Fitting a nanobody to ribosome-binding factor A

How should a binder meet a surface where charged and oily side chains lie side by side? Covering a hydrophobic group is generally favorable, but a charged or polar group gives up its water at a cost unless it finds a partner. A largely helical site on ribosome-binding factor A from Candidatus Tremblaya phenacola posed both problems at once. All structures and outcomes here came from computation, so they are plausible predictions that no experiment has checked.

The target sequence was: MSFEHIKNPLSYKRSISRLKYELLNILSNTEELRDNIITTQNLVLTKDRKRLIVSFSSLFGNINKVARMLSSYSKTICRILYARVNLKGFPRLTFIPVSKS

The starting nanobody was: QVQLQESGGGLVQAGGSLRLSCVASGRTISSYEFVWFRQAPGKERKFVAAIDDSHILHAESVKGRFTISRDNAKNTVHLQMNSLKPEDTAVYYCHSQDEGLYSGYWGKGTQVTVSS

Backbone model:
């Protein structure tokens, strides 16, 4: 999977959907992460393709604490995710907490 | 540029233990970050454990049974596998990425077979 030359909106949408699925699997099935009950709301690749912005929510009331925990693991989560989908370009993961609507 | 070599696989009875090693060679790996995956016949590769400078992650399926560790002086990562089950039968792959290289590297894999 590569975002380096994505020009087709349908290919971009499928790639984002695959990443969202795989990231949720990592967050739900990793011993150190699963107890936070994290749901991804949205994934956005920045224009320069150097960052993948992950909007997330959690059932726990202190979402800023969850955001700090995810940020500390973000490099490791990124390694697992991108090895899983063979991602080229290697964007950084940035986790942003959002309120439930 | 980076070469990864897994070793330590083999045939073992259920309840037994194995210790896998992954040795990195070639260009210096600046991050020393390693991930173990496994692949059973007919299935996709699945995450097992990951290690970087500050953090360790394990798949829930290996919780309490597998331990990842590394020896930075030897560019080697280990996977200690205890209480092995037939469901752990797979080819185990080591994977490493370096931010400066923009791509990852896979080893050739080592077979682990757990019999009843």
């Amino acid at each position: 999977m590569s975002f380096e030359h994505i020009k087709n909106p349908l290919s971009y949408k499928r790639s984002i959907s695959r990443l969202k699925y795989e990231l949720l699997n990592i967050l739900s099935n990793t011993e150190e992460l699963r107890d936070n009950i994290i749901t991804t709301q949205n994934l956005v690749l920045t224009k320069d393709r150097k960052r993948l912005i992950v909007s997330f929510s959690s059932l726990f009331g202190n979402i800023n604490k969850v955001a700090r925990m995810l940020s500390s693991y973000s490099k490791t989560i990124c390694r697992i995710l991108y090895a899983r989908v063979n991602l080229k370009g290697f964007p950084r993961l940035t986790f942003i907490p959002v309120s439930k609507s | 540029q980076v070469q990864l070599q897994e070793s330590g696989g083999g045939l073992v009875q259920a309840g037994g233990s194995l210790r896998l090693s992954c040795v990195a060679s070639g260009r210096t790996i600046s991050s020393y970050e390693f991930v173990w995956f496994r692949q059973a016949p007919g299935k996709e590769r699945k995450f097992v454990a990951a290690i970087d400078d500050s953090h360790i992650l394990h798949a829930e399926s290996v919780k309490g049974r597998f331990t990842i560790s590394r020896d930075n002086a030897k560019n080697t990562v280990h996977l200690q596998m205890n209480s092995l089950k037939p469901e752990d039968t797979a080819v185990y792959y080591c994977h490493s990425q370096d931010e400066g290289l923009y791509s990852g590297y896979w080893g050739k894999g080592t077979q682990v077979t757990v019999s009843s």

Residues are numbered sequentially along each chain, without an antibody numbering scheme. The target offered basic K75, R79 and R84, acidic E31 and E32, and packing surfaces on L33, Y73, T76, I80 and Y82. The nanobody met them with all three CDR loops and part of its framework. Each variant was made from the best design up to that point, the working design, and compared with it.

The first variant combined E33→R in CDR1 with D52→G in CDR2, and predicted binding was greatly reduced. E33 had formed salt bridges with the target's K75 and R79, while D52 had hydrogen-bonded to its T76. The variant could not be placed reliably on the target. Charge repulsion and a missing hydrogen bond were both plausible causes.

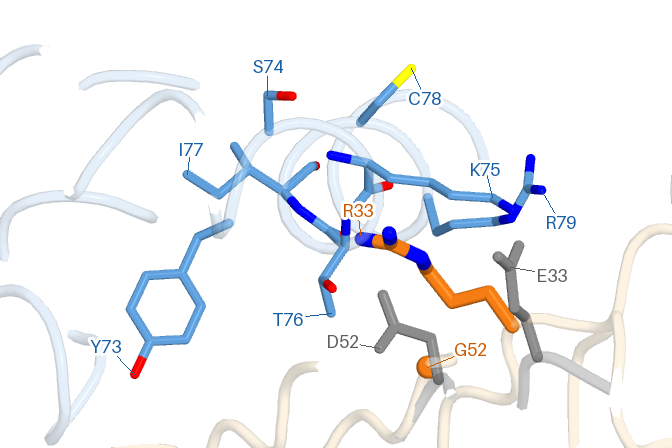
E33→R and D52→G are overlaid on the earlier pose near target K75, T76 and R79, with old side chains gray, new ones orange and target residues blue. These views use one predicted model apiece and draw its polar contacts as dashes; some don't hold up in repeat predictions, and the text doesn't count them.

Q97→F in CDR3 improved predicted binding. Glutamine had rested against the target's R79 and F90, whereas phenylalanine lay against R79 and Y82. An aromatic ring offers a broad face to both arginine and tyrosine, which probably suited this spot. The variant became the working design.

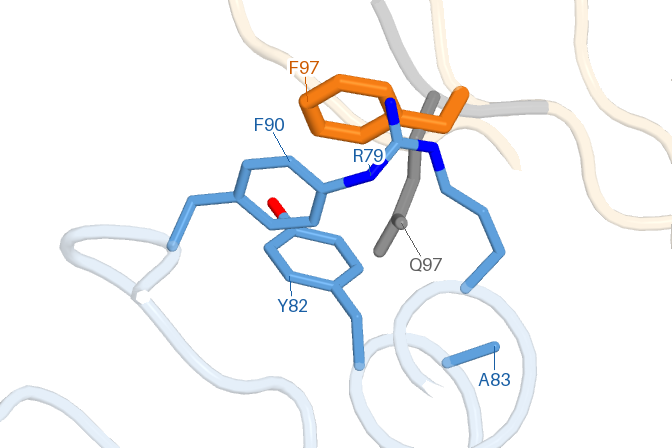
Q97→F is shown with target R79, Y82, A83 and F90.

With E99→P, also in CDR3, predicted binding was essentially unchanged. The glutamate's salt bridges to target K75 and R79 disappeared, proline made no lasting contact, and the binder's E33 stopped packing against K75. Those bridges apparently added little, perhaps because E33 already paired with the same charges. The working design kept E99.

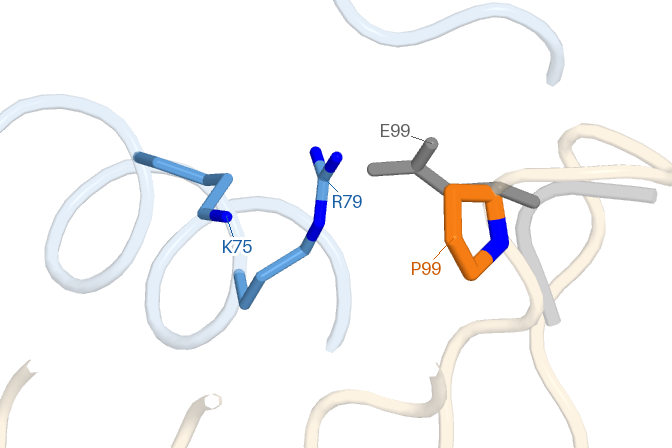
E99→P is shown with target K75 and R79.

Pairing E33→W with F97→D had a negative predicted effect. Tryptophan still touched target R79 but could not replace the salt bridges to it and K75. Aspartate lost the ring's contacts without finding a steady partner, and the binder's E99 lost its bridge to R79. Putting an acid near a basic patch did not guarantee an ion pair.

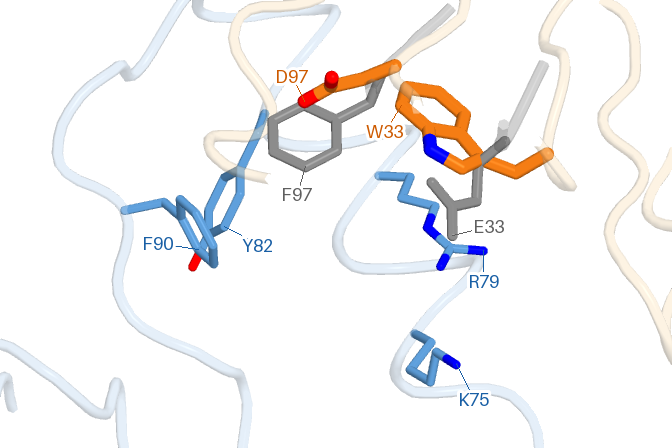
E33→W and F97→D are shown with target K75, R79, Y82 and F90.

In CDR2, H55→R and I56→Y together improved predicted binding. Histidine had hydrogen-bonded to the backbone of target S72; arginine also bonded to that serine and preserved the packing on S72 and Y73. Position 56 only grazed the target before and after. Nearby, the binder's D52 gained packing and a backbone hydrogen bond at target T76, and D53 gained a salt bridge to target K75. The loop may have seated better as a whole, and both edits were carried forward.

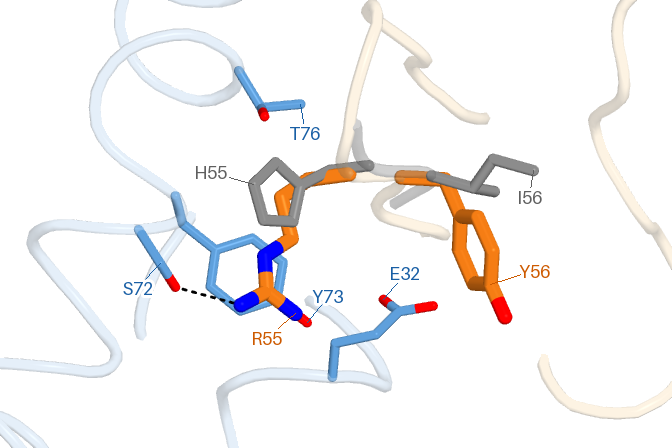
H55→R and I56→Y are shown with target E32, S72, Y73 and T76.

Y56→L reduced predicted binding. Both side chains merely brushed target E32 and Y73, so their direct contacts did not explain the result. The binder's D52 stopped packing against target T76, which hinted at an indirect effect on the loop.

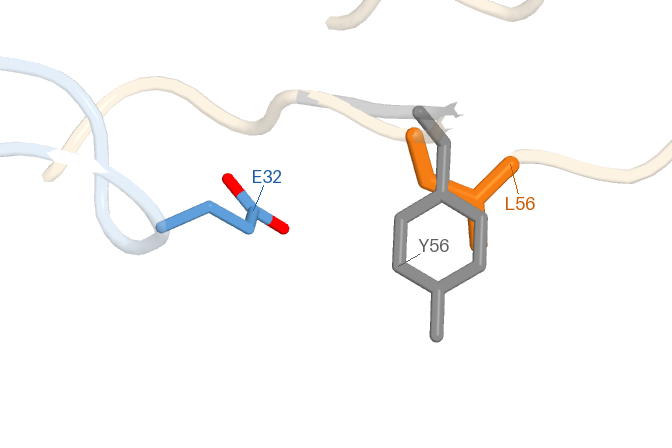
Y56→L is shown beside target E32.

For the reversal F97→Q, the predicted effect was negative. Glutamine touched target R79 and Y82 and even added a hydrogen bond to R79. However, the backbone of binder G104 lost its hydrogen bond to Y82, and D52 lost its packing on target T76. The ring had now outperformed the amide in two backgrounds, and F97 stayed.

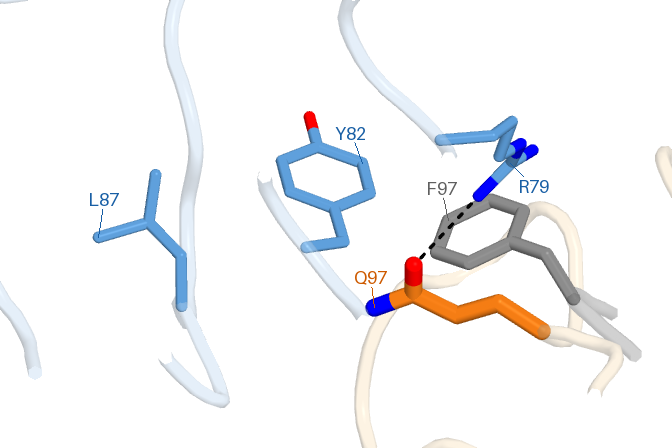
F97→Q is shown with target R79, Y82 and L87.

The CDR2 edits D53→K and H58→N sharply reduced predicted binding. Asparagine reproduced histidine's hydrogen bonds with target E31 and E32, but lysine lost the salt bridge to target K75 and found no stable replacement. The binder's D52 and E60 also lost some contact with target T76 and N29, respectively. Charge reversal was a plausible cause, although the pair did not isolate it.

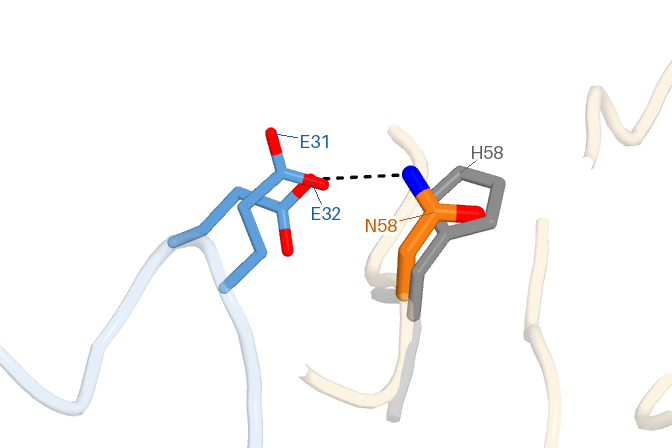
H58→N is shown with target E31 and E32.

D52→L with R55→F had a strongly negative predicted effect. Leucine lay against target K75 and T76, and phenylalanine against S72 and Y73, but the hydrogen bonds to T76 and S72 were gone. So was the salt bridge from binder D53. Nonpolar contact seemed a poor substitute along a stretch bearing hydroxyl groups.

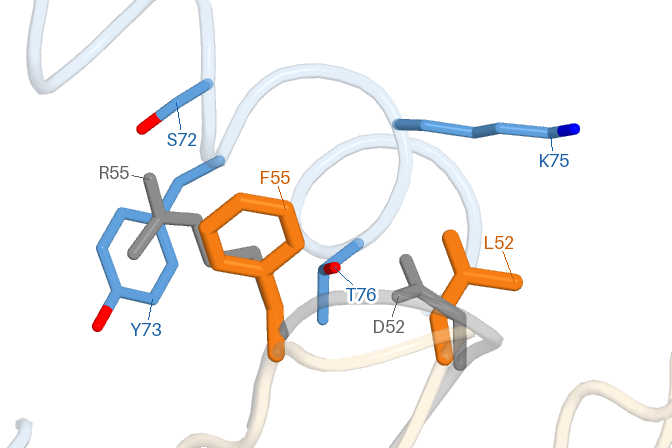
D52→L and R55→F are shown with target S72, Y73, K75 and T76.

When L57→V was combined with F97→V, predicted binding was much reduced. L57, in CDR2, had nestled among target T30, E32, L33, Y73 and T76, while F97 had covered R79 and Y82. No dependable arrangement of the complex emerged. Short, branched valine may have lacked the reach needed at either or both positions.

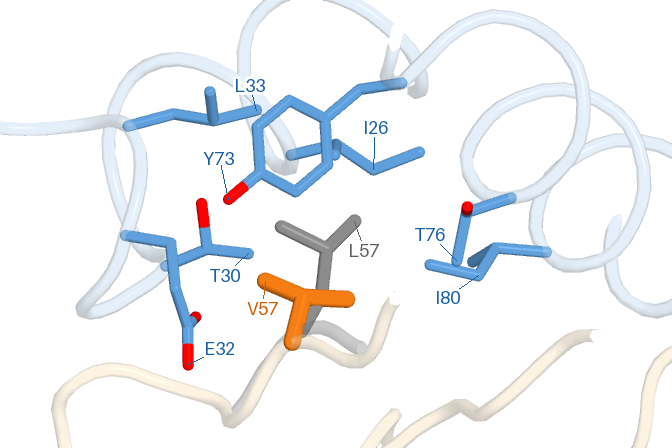
L57→V is overlaid on the earlier pose among target T30, E32, L33, Y73 and T76.

V35→I in CDR1 and H95→W in CDR3 reduced predicted binding. Isoleucine kept valine's contacts with target R79 and I80, and tryptophan added R79 to histidine's contacts with Y82 and A83. Meanwhile, binder D52 lost part of its hold on target T76, and D53 lost its salt bridge. Extra bulk in one place may have displaced CDR2 in another.

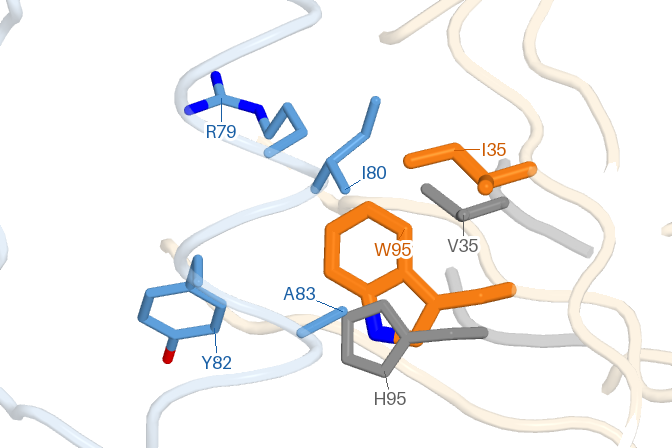
V35→I and H95→W are shown with target R79, I80, Y82 and A83.

For D52→E together with F97→L, the predicted effect was large and negative. Glutamate retained the hydrogen bonds to target T76 and gained a salt bridge with K75, while binder D53 lost its own bridge to that lysine. Leucine touched target R79, Y82 and F90, and its backbone bonded to R79, but binder Y102 and G104 lost their hydrogen bonds to F90 and Y82. The local gains apparently came at the neighbors' expense.

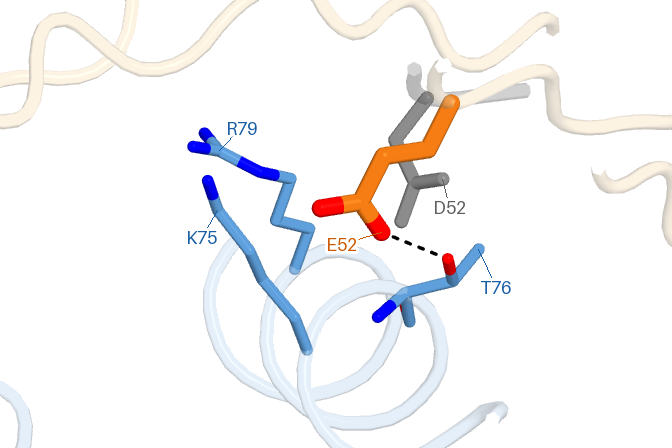
D52→E is shown with target K75, T76 and R79.

L57→M on its own reduced predicted binding. Methionine kept all of leucine's partners and also reached target I77, while binder D52 lost its packing on target T76 and its bond to that residue's backbone. The longer, more flexible chain may have matched the patch less well than leucine's compact fork.

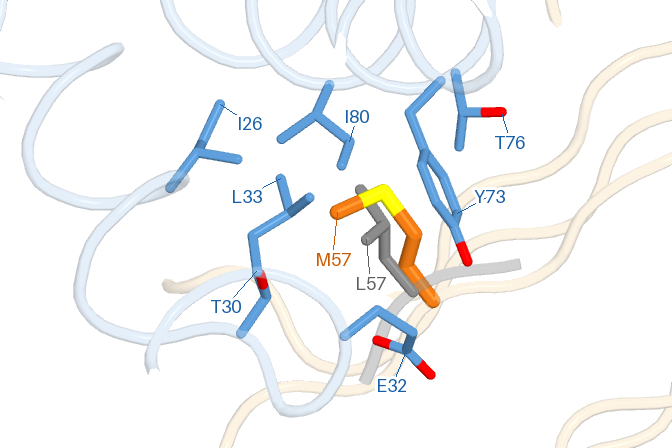
L57→M is shown among target T30, E32, L33, Y73 and T76.

Combining V35→Y with L57→G greatly reduced predicted binding. The variant had no trustworthy placement from which to read new contacts. Glycine removed the leucine side chain from the patch around target L33 and Y73, and tyrosine may have crowded the space beside target R79 and I80. Either could have been responsible.

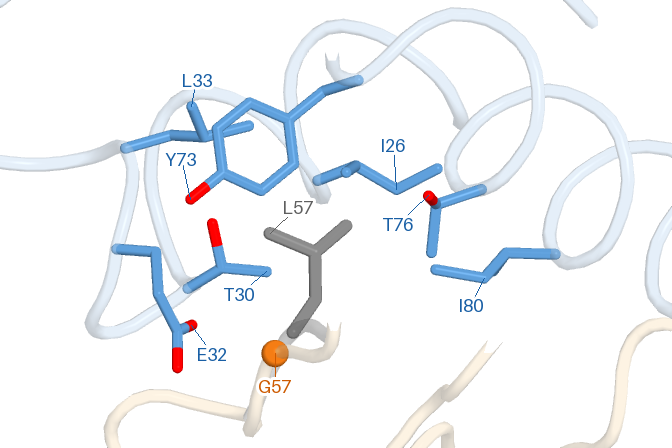
L57→G is overlaid on the earlier pose among target T30, L33, Y73, T76 and I80.

The single edit R55→W had a strongly negative predicted effect. Tryptophan still lay against target S72 and Y73 but made no hydrogen bond to the serine. Binder D52 lost some contact with target T76, and V35 stopped touching target R79. This position seemed to suit a flexible hydrogen-bond donor better than a bulky ring, consistent with the earlier phenylalanine variant.

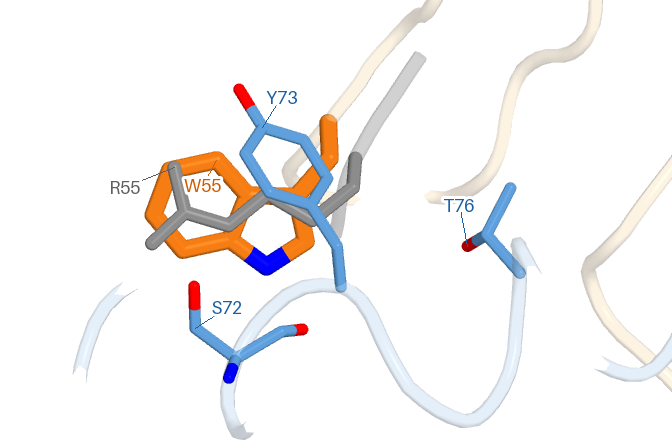
R55→W is shown with target S72, Y73 and T76.

With D52→T and Y56→K, predicted binding improved. Threonine gave up the bond to the backbone of target T76 but still hydrogen-bonded to that residue, and it packed against both T76 and K75. Lysine, like tyrosine, hardly met target E32 and Y73, while binder L57 regained contact with target I80. Threonine's hydroxyl and methyl groups may have suited this mixed surface, and lysine's charge may have complemented E32 from a distance. Their shares could not be separated, and both entered the working design.

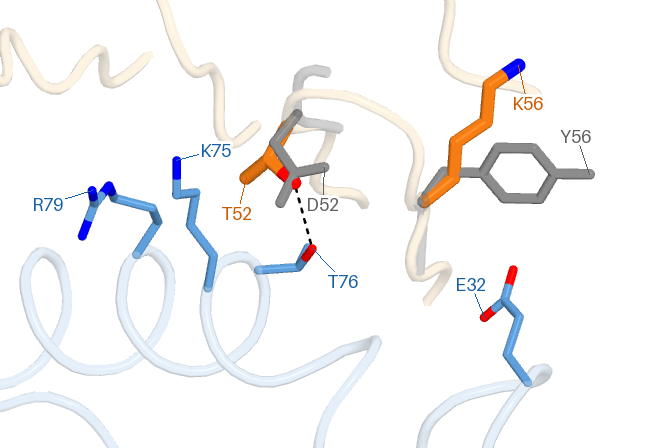
D52→T and Y56→K are shown with target E32, K75, T76 and R79.

H58→R and E99→D together reduced predicted binding by a wide margin. Arginine preserved the backbone-mediated bonds to target E31 and E32, but traded histidine's side-chain hydrogen bond with E32 for a salt bridge with E31. Aspartate kept the bridges to target K75 and R79. Elsewhere, binder F47, T52 and Y102 lost packing contacts, and E44 came near the like-charged target E22. These scattered changes may have outweighed the new ion pair.

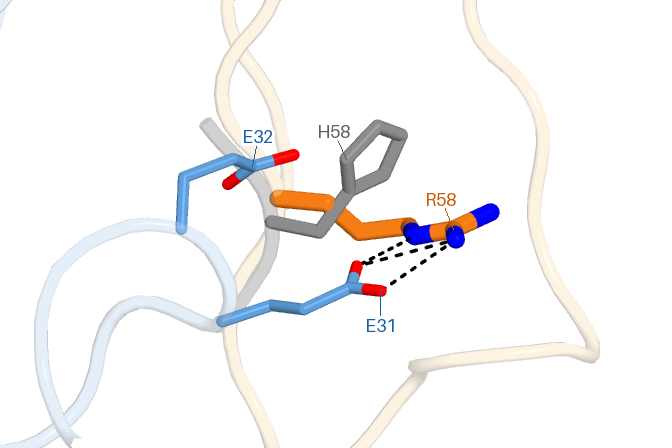
H58→R is shown with target E31 and E32.

For D53→L, the predicted effect was strongly negative. Aspartate had paired with target K75, and with leucine in its place the nanobody had no well-defined position on the target. The acid probably mattered for more than that bridge, perhaps for loop shape, since the starting design had docked without the pairing.

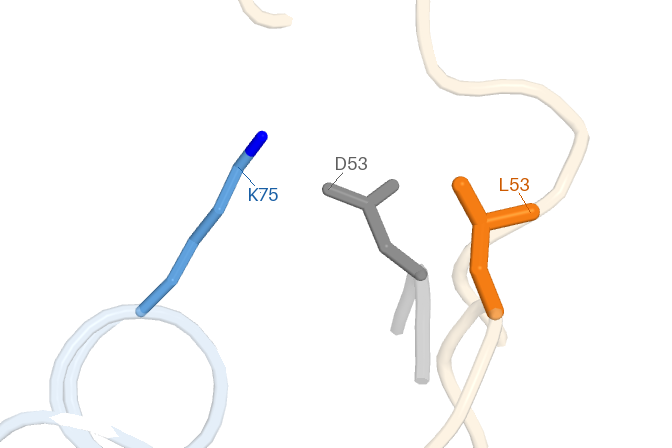
D53→L is shown beside target K75.

The best design overall carried D52→T, H55→R, I56→K and Q97→F relative to the start, and its predicted binding was greatly improved.

Its sequence was: QVQLQESGGGLVQAGGSLRLSCVASGRTISSYEFVWFRQAPGKERKFVAAITDSRKLHAESVKGRFTISRDNAKNTVHLQMNSLKPEDTAVYYCHSFDEGLYSGYWGKGTQVTVSS

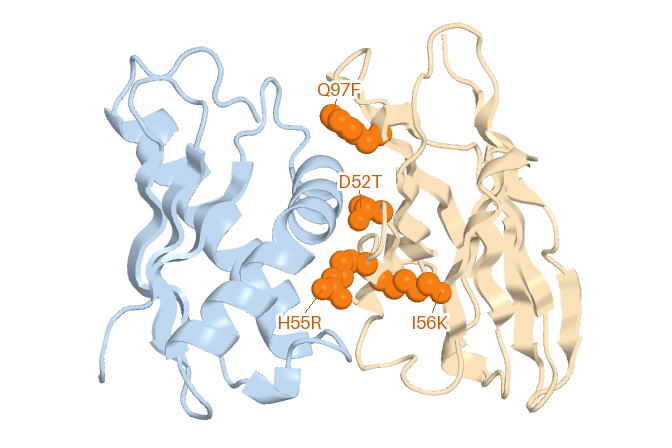
The whole final complex is shown with the target pale blue, the binder pale orange and the side chains that differ from the start as orange spheres.

What, then, did this target want? Along its basic face, the predictions favored acids at binder positions 33 and 53, opposite target K75 and, for E33, R79 as well. The evidence was clearest for D53, whereas the acid at 99 could be spared. They also favored phenylalanine at 97 against target R79 and Y82, and leucine at 57 in the patch around target L33, Y73 and I80. Framework residues, including F37, E44, F47 and E60, supplied further packing and salt bridges but were never varied.

In CDR2, the predictions favored a small hydrogen-bonding side chain at 52 facing target T76, and arginine at 55 facing target S72. The best design also kept histidine at 58 beside target E31 and E32, with lysine at the peripheral position 56. The changes to avoid were large hydrophobic rings at 55, loss of the acid at 53, a shorter or longer chain at 57 and, on the evidence of paired edits, added bulk at 35 and 95. Throughout, an extra contact at the edited position was a poor guide to predicted binding unless the neighboring contacts survived with it.